# A nanobody against an ArnR1-like winged helix-turn-helix protein

The target is an ArnR1-like winged helix-turn-helix domain-containing protein from Nitrososphaerota, possibly a single domain of it. The site is a mostly helical surface rich in aromatic and aliphatic side chains.

Target sequence: MPLNAAGWSNRGWLEIIEFILLMCENGARKTHVMYRCNLNSKQINQYLEFLLDSGMLEMIQERPSSKRYIYKTTDLGKKFIAHYKQLASLFTKAPPPSLT

The binder is a 118-residue nanobody (VHH). Both chains are numbered sequentially, without an antibody numbering scheme.

Starting design: EVQLVESGGGLVQPGGSLRLSCAASDYTLSDNLNGWYRQAPGKGREFVAAIFFGDLTSYADSVKGRFTISRDNSKNTVYLQMNSLRAEDTAVYYCAAFVPDRGLKSYWGQGTQVTVSS

Backbone model:
């Protein structure tokens, strides 16, 4: 049974990003992140792609010469965590585009 | 639709300076994470600098002390001041905006070429 996306609709995407970045501070496998966040595969791929593209996460080898990669929070990602509350208030204040 | 337009690239000698600009339309840059990324031929895209809401900044180690990111909210523009340029800074430089509240969208400019050559 997939982890329930319906309970997910009550969490903000900034809360999810912050949680992923916290879990990955010392490195984490994708399946561990997916399980802890209660996300399905499609949802976790969206978040991971966004975080990798922004440079808040990076993929590294779990061990030297390992074919397995894990996700680790970068210094940029750590700065994002530190200012989460400030960023959350700005991200949720998108006014209508009637700007003059 | 969100559009980001970079400018200010060009050819410069080692030790020289350039200022890149990124102007946004249909989107307010000050609301999100804004950054500069670069891609050299045959290499992956790498993080250069970011500015968070307010005045918080982050830099890649390779550019720290030489590059400065800034934002002019009245012009809806983000800048990258590049000083003490080196050959390894040669790349296409992209401006990006990362917008989680629009379905985890990222927006990228077309890129501007920076070439550092003697």
């Amino acid at each position: 049974m997939p982890l329930n996306a319906a309970g997910w609709s009550n969490r903000g995407w900034l809360e999810i990003i912050e949680f992923i970045l916290l879990m990955c501070e010392n490195g984490a496998r994708k399946t561990h992140v997916m399980y802890r966040c209660n996300l399905n595969s499609k949802q976790i791929n969206q978040y991971l792609e966004f975080l990798l593209d922004s440079g808040m996460l990076e993929m590294i080898q779990e061990r030297p010469s390992s074919k397995r990669y894990i996700y680790k929070t970068t210094d940029l990602g750590k700065k994002f965590i530190a200012h989460y509350k400030q960023l959350a208030s700005l991200f949720t204040k998108a006014p209508p585009p009637s700007l003059t | 639709e969100v559009q980001l337009v970079e400018s200010g690239g060009g050819l410069v000698q080692p030790g020289g300076s350039l200022r890149l600009s990124c102007a946004a339309s249909d989107y307010t840059l000050s609301d999100n994470l804004n950054g500069w990324y670069r891609q050299a031929p045959g290499k992956g895209r790498e993080f250069v600098a970011a500015i968070f809401f307010g005045d918080l900044t982050s830099y890649a180690d390779s550019v720290k002390g030489r590059f400065t990111i800034s934002r002019d909210n009245s012009k809806n523009t983000v800048y990258l001041q590049m000083n003490s340029l080196r050959a390894e800074d040669t790349a296409v430089y992209y401006c990006a905006a990362f917008v989680p509240d629009r379905g985890l969208k990222s927006y990228w400019g077309q890129g501007t070429q920076v070439t550092v050559s003697s």

At the start, the binder's CDR3 lies against target residues including Trp13, Tyr47 and Phe50, while CDR2 covers the helix from target Leu76 to Leu87. All structures and binding outcomes here come from computation, and none is measured.

## Valine 99 to aspartate

With valine 99 changed to aspartate, predicted binding drops. Val99, in CDR3, only grazes target Phe50, yet the variant has no reliable bound pose. That faint contact explains little, though a charge here may disturb the loop. The starting sequence remains the working design.

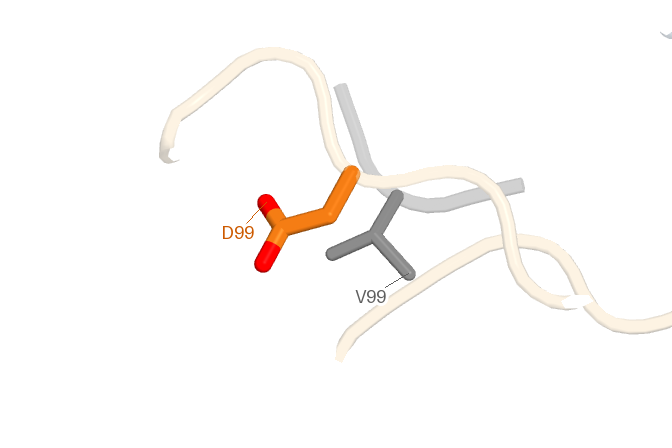
Valine 99 to aspartate, with the old side chain gray and the new one orange; target residues, blue in close-ups, are too distant to appear. Each close-up shows one of several predicted models, with close polar atoms joined by dashes; a bond that most other predictions lack is treated as absent in the text.

## Aspartate 31 to asparagine and leucine 33 to isoleucine

The predicted effect of changing aspartate 31 to asparagine and leucine 33 to isoleucine is about neutral. In CDR1, position 31 goes from no stable contact to brushing target Leu3, and position 33 trades target Met56 for Phe80. Binder Phe53 also reaches Phe80. Neither mutation is kept.

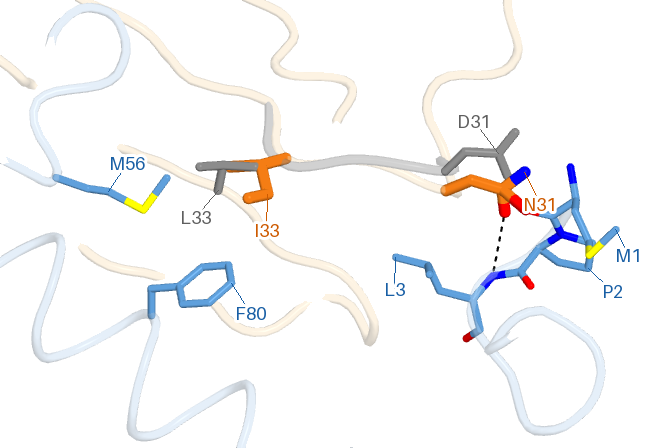
Aspartate 31 to asparagine and leucine 33 to isoleucine near target Leu3, Met56 and Phe80, with the old binder overlaid on the new pose.

## Leucine 33 to methionine

For leucine 33 to methionine, computed binding is roughly steady. The flexible, still nonpolar methionine retains target Met56 and adds Leu76, with no evident benefit from the extra reach. Leu33 stays.

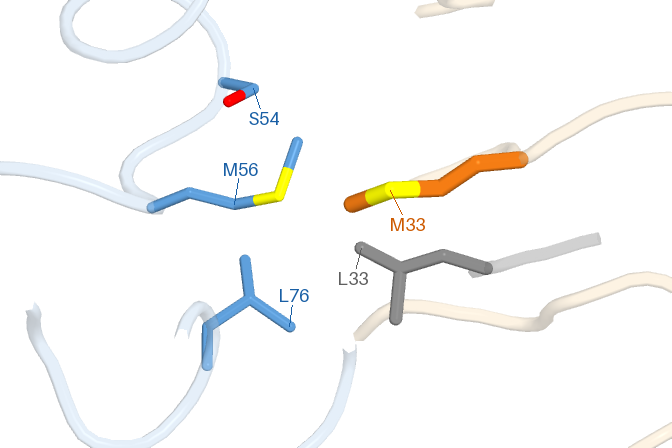
Leucine 33 to methionine, with target Ser54, Met56 and Leu76.

## Serine 30 to tyrosine and phenylalanine 53 to leucine

If serine 30 is changed to tyrosine and phenylalanine 53 to leucine, the nanobody is expected to bind better. Position 30, in CDR1, has no lasting target contact before or after. In CDR2, Leu53 keeps the phenylalanine's contact with target Leu87 and adds His83.

Elsewhere, binder Leu33 gains target Leu76, binder Pro100 moves from target Trp13 to Leu14, and binder Leu104 picks up Trp13. The smaller leucine may let the loops settle, but the two mutations' contributions cannot be separated. Both enter the working design.

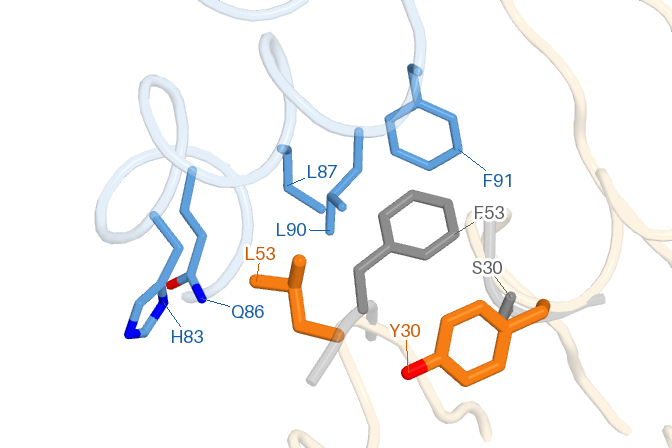
Serine 30 to tyrosine and phenylalanine 53 to leucine, with target His83, Leu87, Leu90 and Phe91.

## Asparagine 32 to leucine

The prediction for asparagine 32 to leucine is strongly favorable. Asn32, in CDR1, has no consistent partner, whereas leucine nestles against target Leu14 and Phe80. Covering these nonpolar side chains probably suits a leucine much better than a polar amide.

The binder also shifts: its Phe52 trades target Lys79 for Met56, its Leu53 trades target Leu87 for Phe91, and its Leu33 loosens from Met56. Leu32 is carried forward.

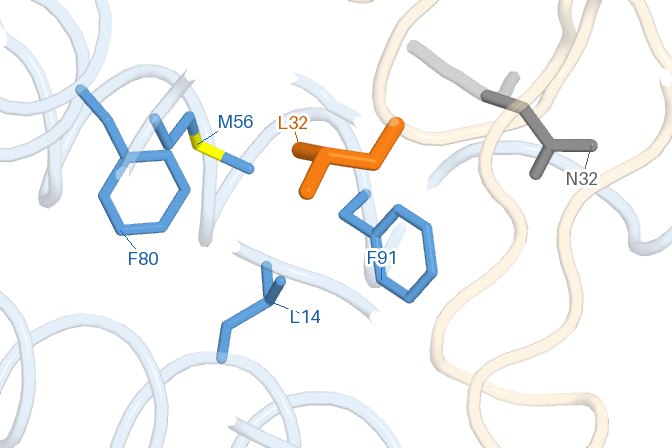
Asparagine 32 to leucine near target Leu14, Met56, Phe80 and Phe91, with the old binder overlaid on the new pose.

## Aspartate 101 to isoleucine

Given aspartate 101 to isoleucine, modelled binding stays about level. Both side chains rest on target Phe91 from CDR3, so greater hydrophobicity alone seems to offer little here. The working design keeps Asp101.

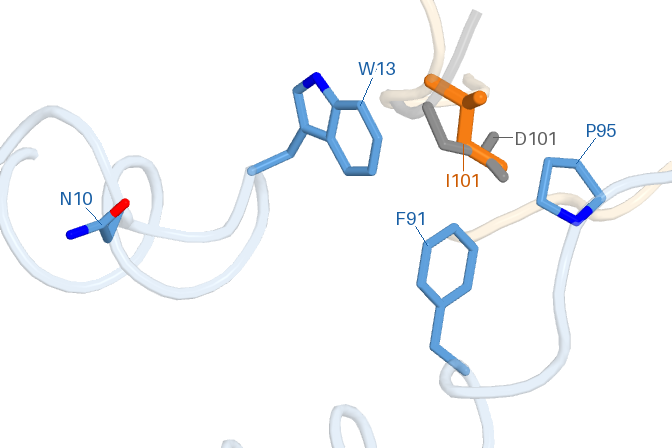
Aspartate 101 to isoleucine, with target Asn10, Trp13, Phe91 and Pro95.

## Leucine 33 to asparagine and aspartate 101 to methionine

The effect of leucine 33 to asparagine with aspartate 101 to methionine is a large reduction in predicted binding. Beforehand, Leu33 lightly touches target Ser54, Met56 and Leu76, and Asp101 meets target Phe91. The variant cannot be placed with confidence.

Since position 101 tolerates isoleucine, a polar residue at 33 is the likelier cause, but neither mutation is tested alone. Both are discarded.

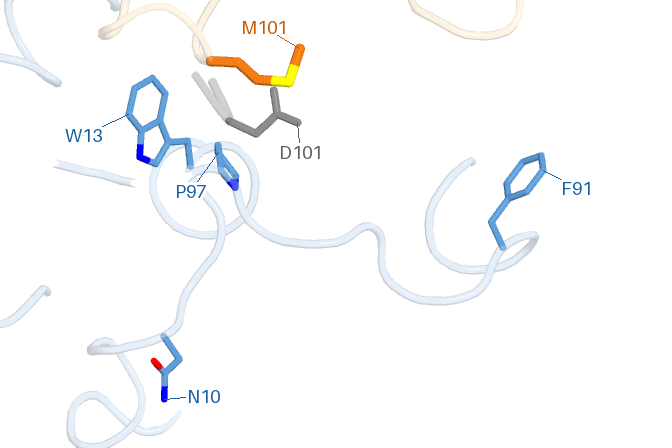
Aspartate 101 to methionine, with target Asn10, Trp13, Phe91 and Pro97.

## Leucine 104 to isoleucine

For leucine 104 to isoleucine, predicted binding is far lower. Leu104, in CDR3, fits among target Trp13, Gln46, Tyr47 and Phe50, while its isomer yields no dependable pose. Branching closer to the backbone may spoil the fit in this aromatic pocket or alter the loop's shape. Leu104 is retained.

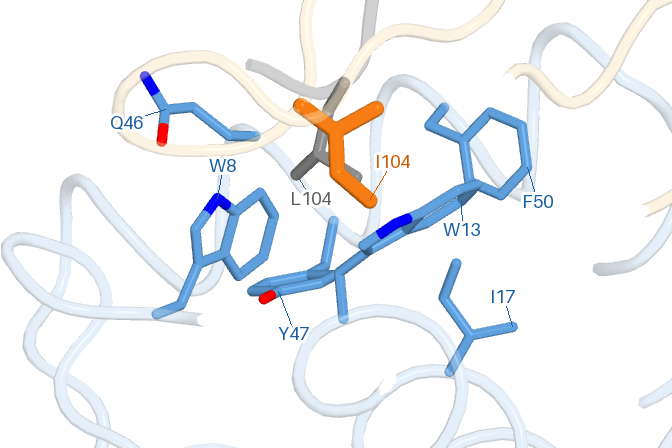
Leucine 104 to isoleucine, with target Trp13, Gln46, Tyr47 and Phe50.

## Leucine 53 to arginine

If leucine 53 is changed to arginine, the nanobody is expected to bind about equally well. Arginine lies against target Leu90 and Phe91 as leucine does, presumably through its aliphatic stem, and binder Leu32 gains Phe91. The mutation is not adopted.

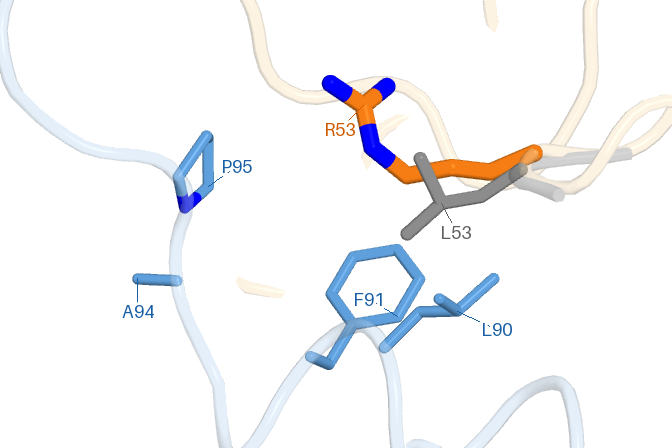
Leucine 53 to arginine, with target Leu90, Phe91, Ala94 and Pro95.

## Phenylalanine 98 to lysine

Phenylalanine 98 to lysine is computed to be strongly unfavorable for binding. The CDR3 ring sits against target Phe50, Asp53 and Ser54, and with lysine no convincing complex forms. A possible charge pair with Asp53 apparently cannot replace the ring's packing. Phe98 stays.

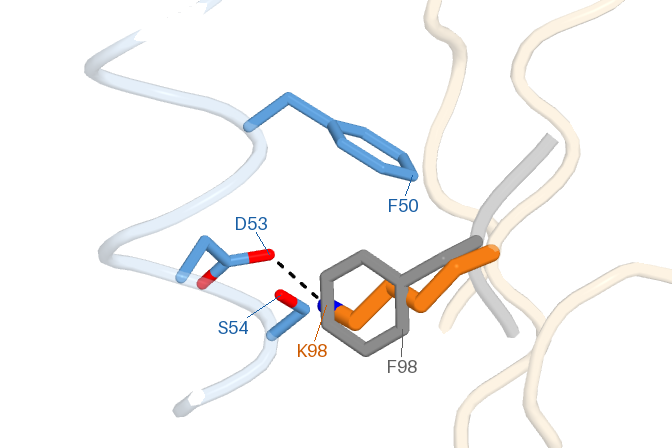
Phenylalanine 98 to lysine, with target Phe50, Asp53 and Ser54.

## Alanine 50 to glutamate

With alanine 50 changed to glutamate, predicted binding drops sharply. The alanine's methyl group, in CDR2, touches target Leu76, while the variant's placement is uncertain. Glutamate probably brings too much bulk, charge or both to a close nonpolar contact. Ala50 is kept.

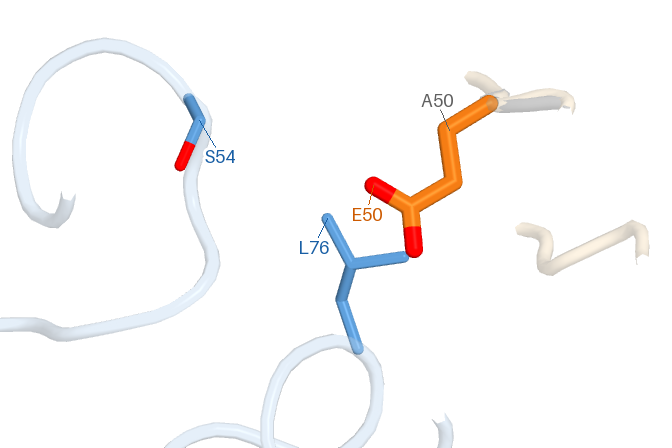
Alanine 50 to glutamate near target Ser54 and Leu76, with the variant overlaid on the earlier design's pose.

## Phenylalanine 98 to serine

The modelled effect of phenylalanine 98 to serine is a large reduction in binding. Serine is too short to replace the ring against target Phe50, Asp53 and Ser54, and no reliable pose emerges. Serine and lysine fare alike, which points to the missing ring as the shared cause. The working design is unchanged.

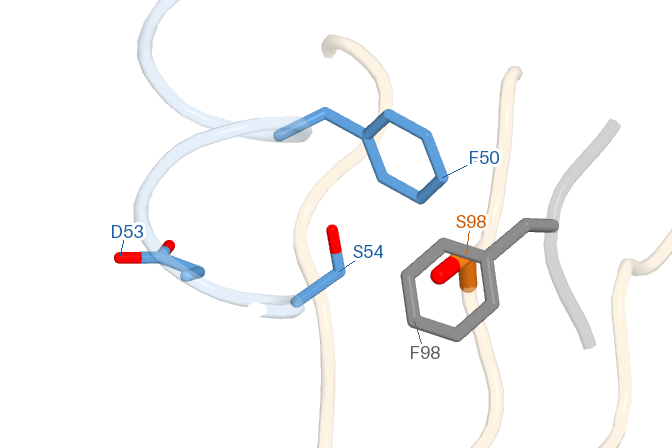
Phenylalanine 98 to serine, with target Phe50, Asp53 and Ser54.

## Phenylalanine 52 to leucine

For phenylalanine 52 to leucine, computed binding is lower. Phe52, in CDR2, spans target Met56, Leu76, Phe80 and Leu87. Leucine holds Leu76 and Phe80 and adds Lys79, but gives up Met56 and Leu87.

As the pose moves, binder Leu32 gains target Phe50 and binder Leu33 regains Met56. However, binder Leu53 leaves target Leu90 and Phe91, and binder Asp101 also leaves Phe91. The ring may set the binder's orientation, and it is retained.

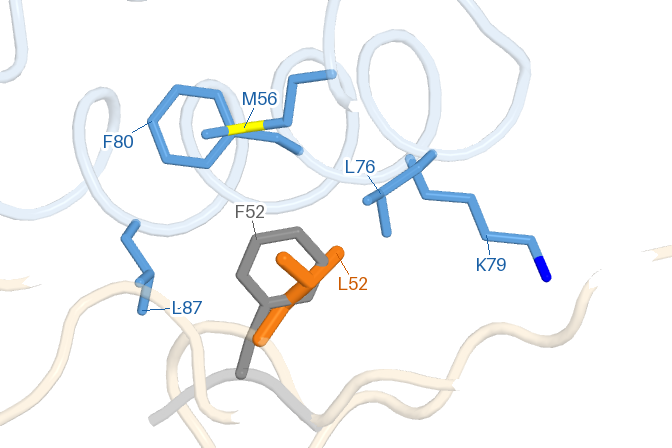
Phenylalanine 52 to leucine, with target Met56, Leu76, Lys79, Phe80 and Leu87.

## Leucine 56 to phenylalanine

If leucine 56 is changed to phenylalanine, the nanobody is predicted to bind about as well as before. This CDR2 position keeps target Lys79 and His83 and adds Leu87. Binder Leu32 also reaches Leu87, and binder Phe52 reaches Lys79. The added contacts bring no clear advantage, and Leu56 stays.

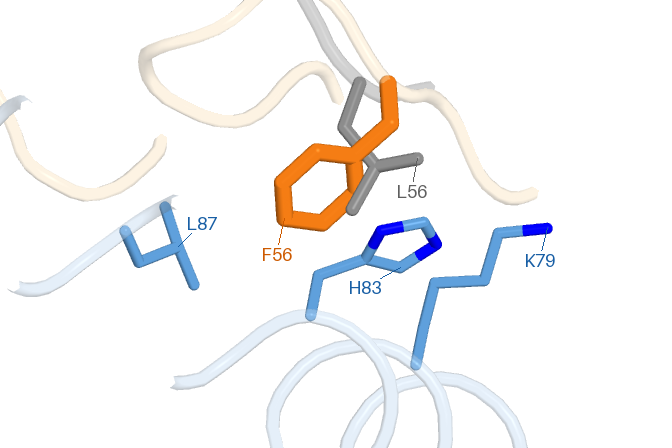
Leucine 56 to phenylalanine, with target Lys79, His83 and Leu87.

## Aspartate 101 to arginine

The prediction for aspartate 101 to arginine is favorable. Arginine preserves the packing against target Phe91, extends to Pro97, and hydrogen-bonds to the backbone of Phe91 and Ala94. Binder Asp31 also gains Phe91.

Backbone carbonyls are often exposed where a helix gives way to a loop, as it does here. Arginine's side chain can donate hydrogen bonds to them, unlike aspartate's or isoleucine's, which plausibly explains the gain. Arg101 joins the working design.

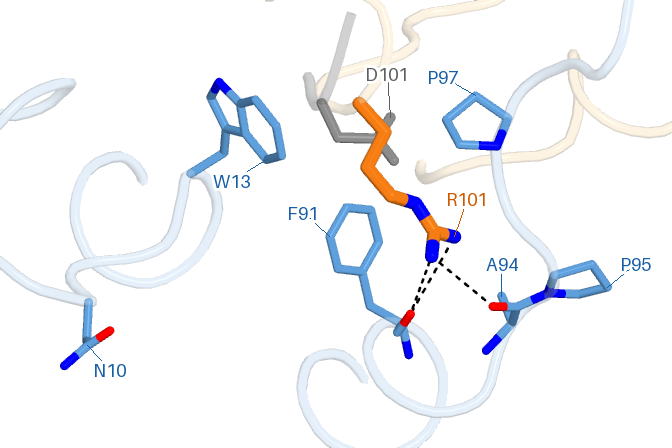
Aspartate 101 to arginine, with target Phe91, Ala94, Pro95 and Pro97.

## Lysine 105 to leucine

Given lysine 105 to leucine, modelled binding falls steeply. Either CDR3 side chain only skims target Phe50, and binder Asp31 loses its contact with target Phe91. These small changes do not explain so large a fall. Lys105 is kept.

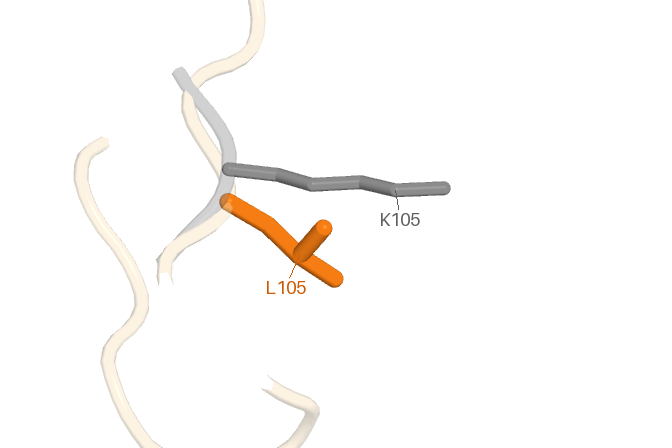
Lysine 105 to leucine, with no target residue near enough to be drawn.

## Phenylalanine 52 to threonine

The effect of phenylalanine 52 to threonine is a large reduction in predicted binding. Threonine loses target Met56, Leu76 and Phe80 and scarcely reaches Leu87. The binder shifts: its Leu32 trades target Leu14 for Phe50, and its Asp31 and Pro100 lose target Phe91. Taken with the leucine variant, this suggests that position 52 needs a large nonpolar surface. Phe52 stays.

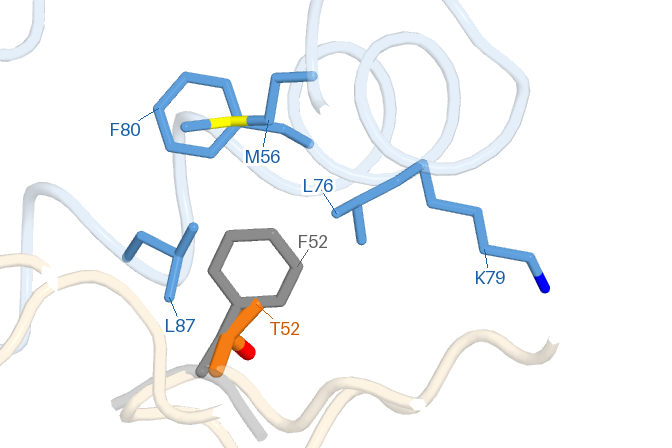
Phenylalanine 52 to threonine, with target Met56, Leu76, Lys79, Phe80 and Leu87.

## The resulting design

The best design overall carries serine 30 to tyrosine, asparagine 32 to leucine, phenylalanine 53 to leucine and aspartate 101 to arginine. It is predicted to bind far better than the start, with a confidently modelled interface.

Final design: EVQLVESGGGLVQPGGSLRLSCAASDYTLYDLLNGWYRQAPGKGREFVAAIFLGDLTSYADSVKGRFTISRDNSKNTVYLQMNSLRAEDTAVYYCAAFVPRRGLKSYWGQGTQVTVSS

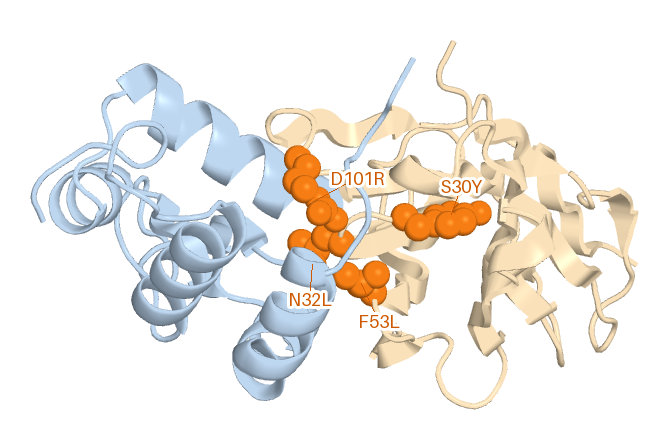
The final complex, with the target pale blue, the binder pale orange and the side chains that differ from the start as orange spheres.

## What this target wants from a binder

The predictions favor a closely fitted hydrophobic interface. On the binder, that means leucine at 32 against target Leu14 and Phe80, an aromatic ring at 52 spanning target Met56, Leu76, Phe80 and Leu87, another at 98 against target Phe50, and leucine at 104 among target Trp13, Tyr47 and Phe50. They also favor a long hydrogen-bond donor at 101 that reaches the target backbone at Phe91 and Ala94.

Binder positions 53 and 56 appear more permissive, and 33 accepts the nonpolar alternatives tried. The predictions argue against removing either ring, moving the branch at 104, or putting an acidic residue at 50 or 99. They also favor keeping binder Lys105 over leucine, despite its minimal contact with the target.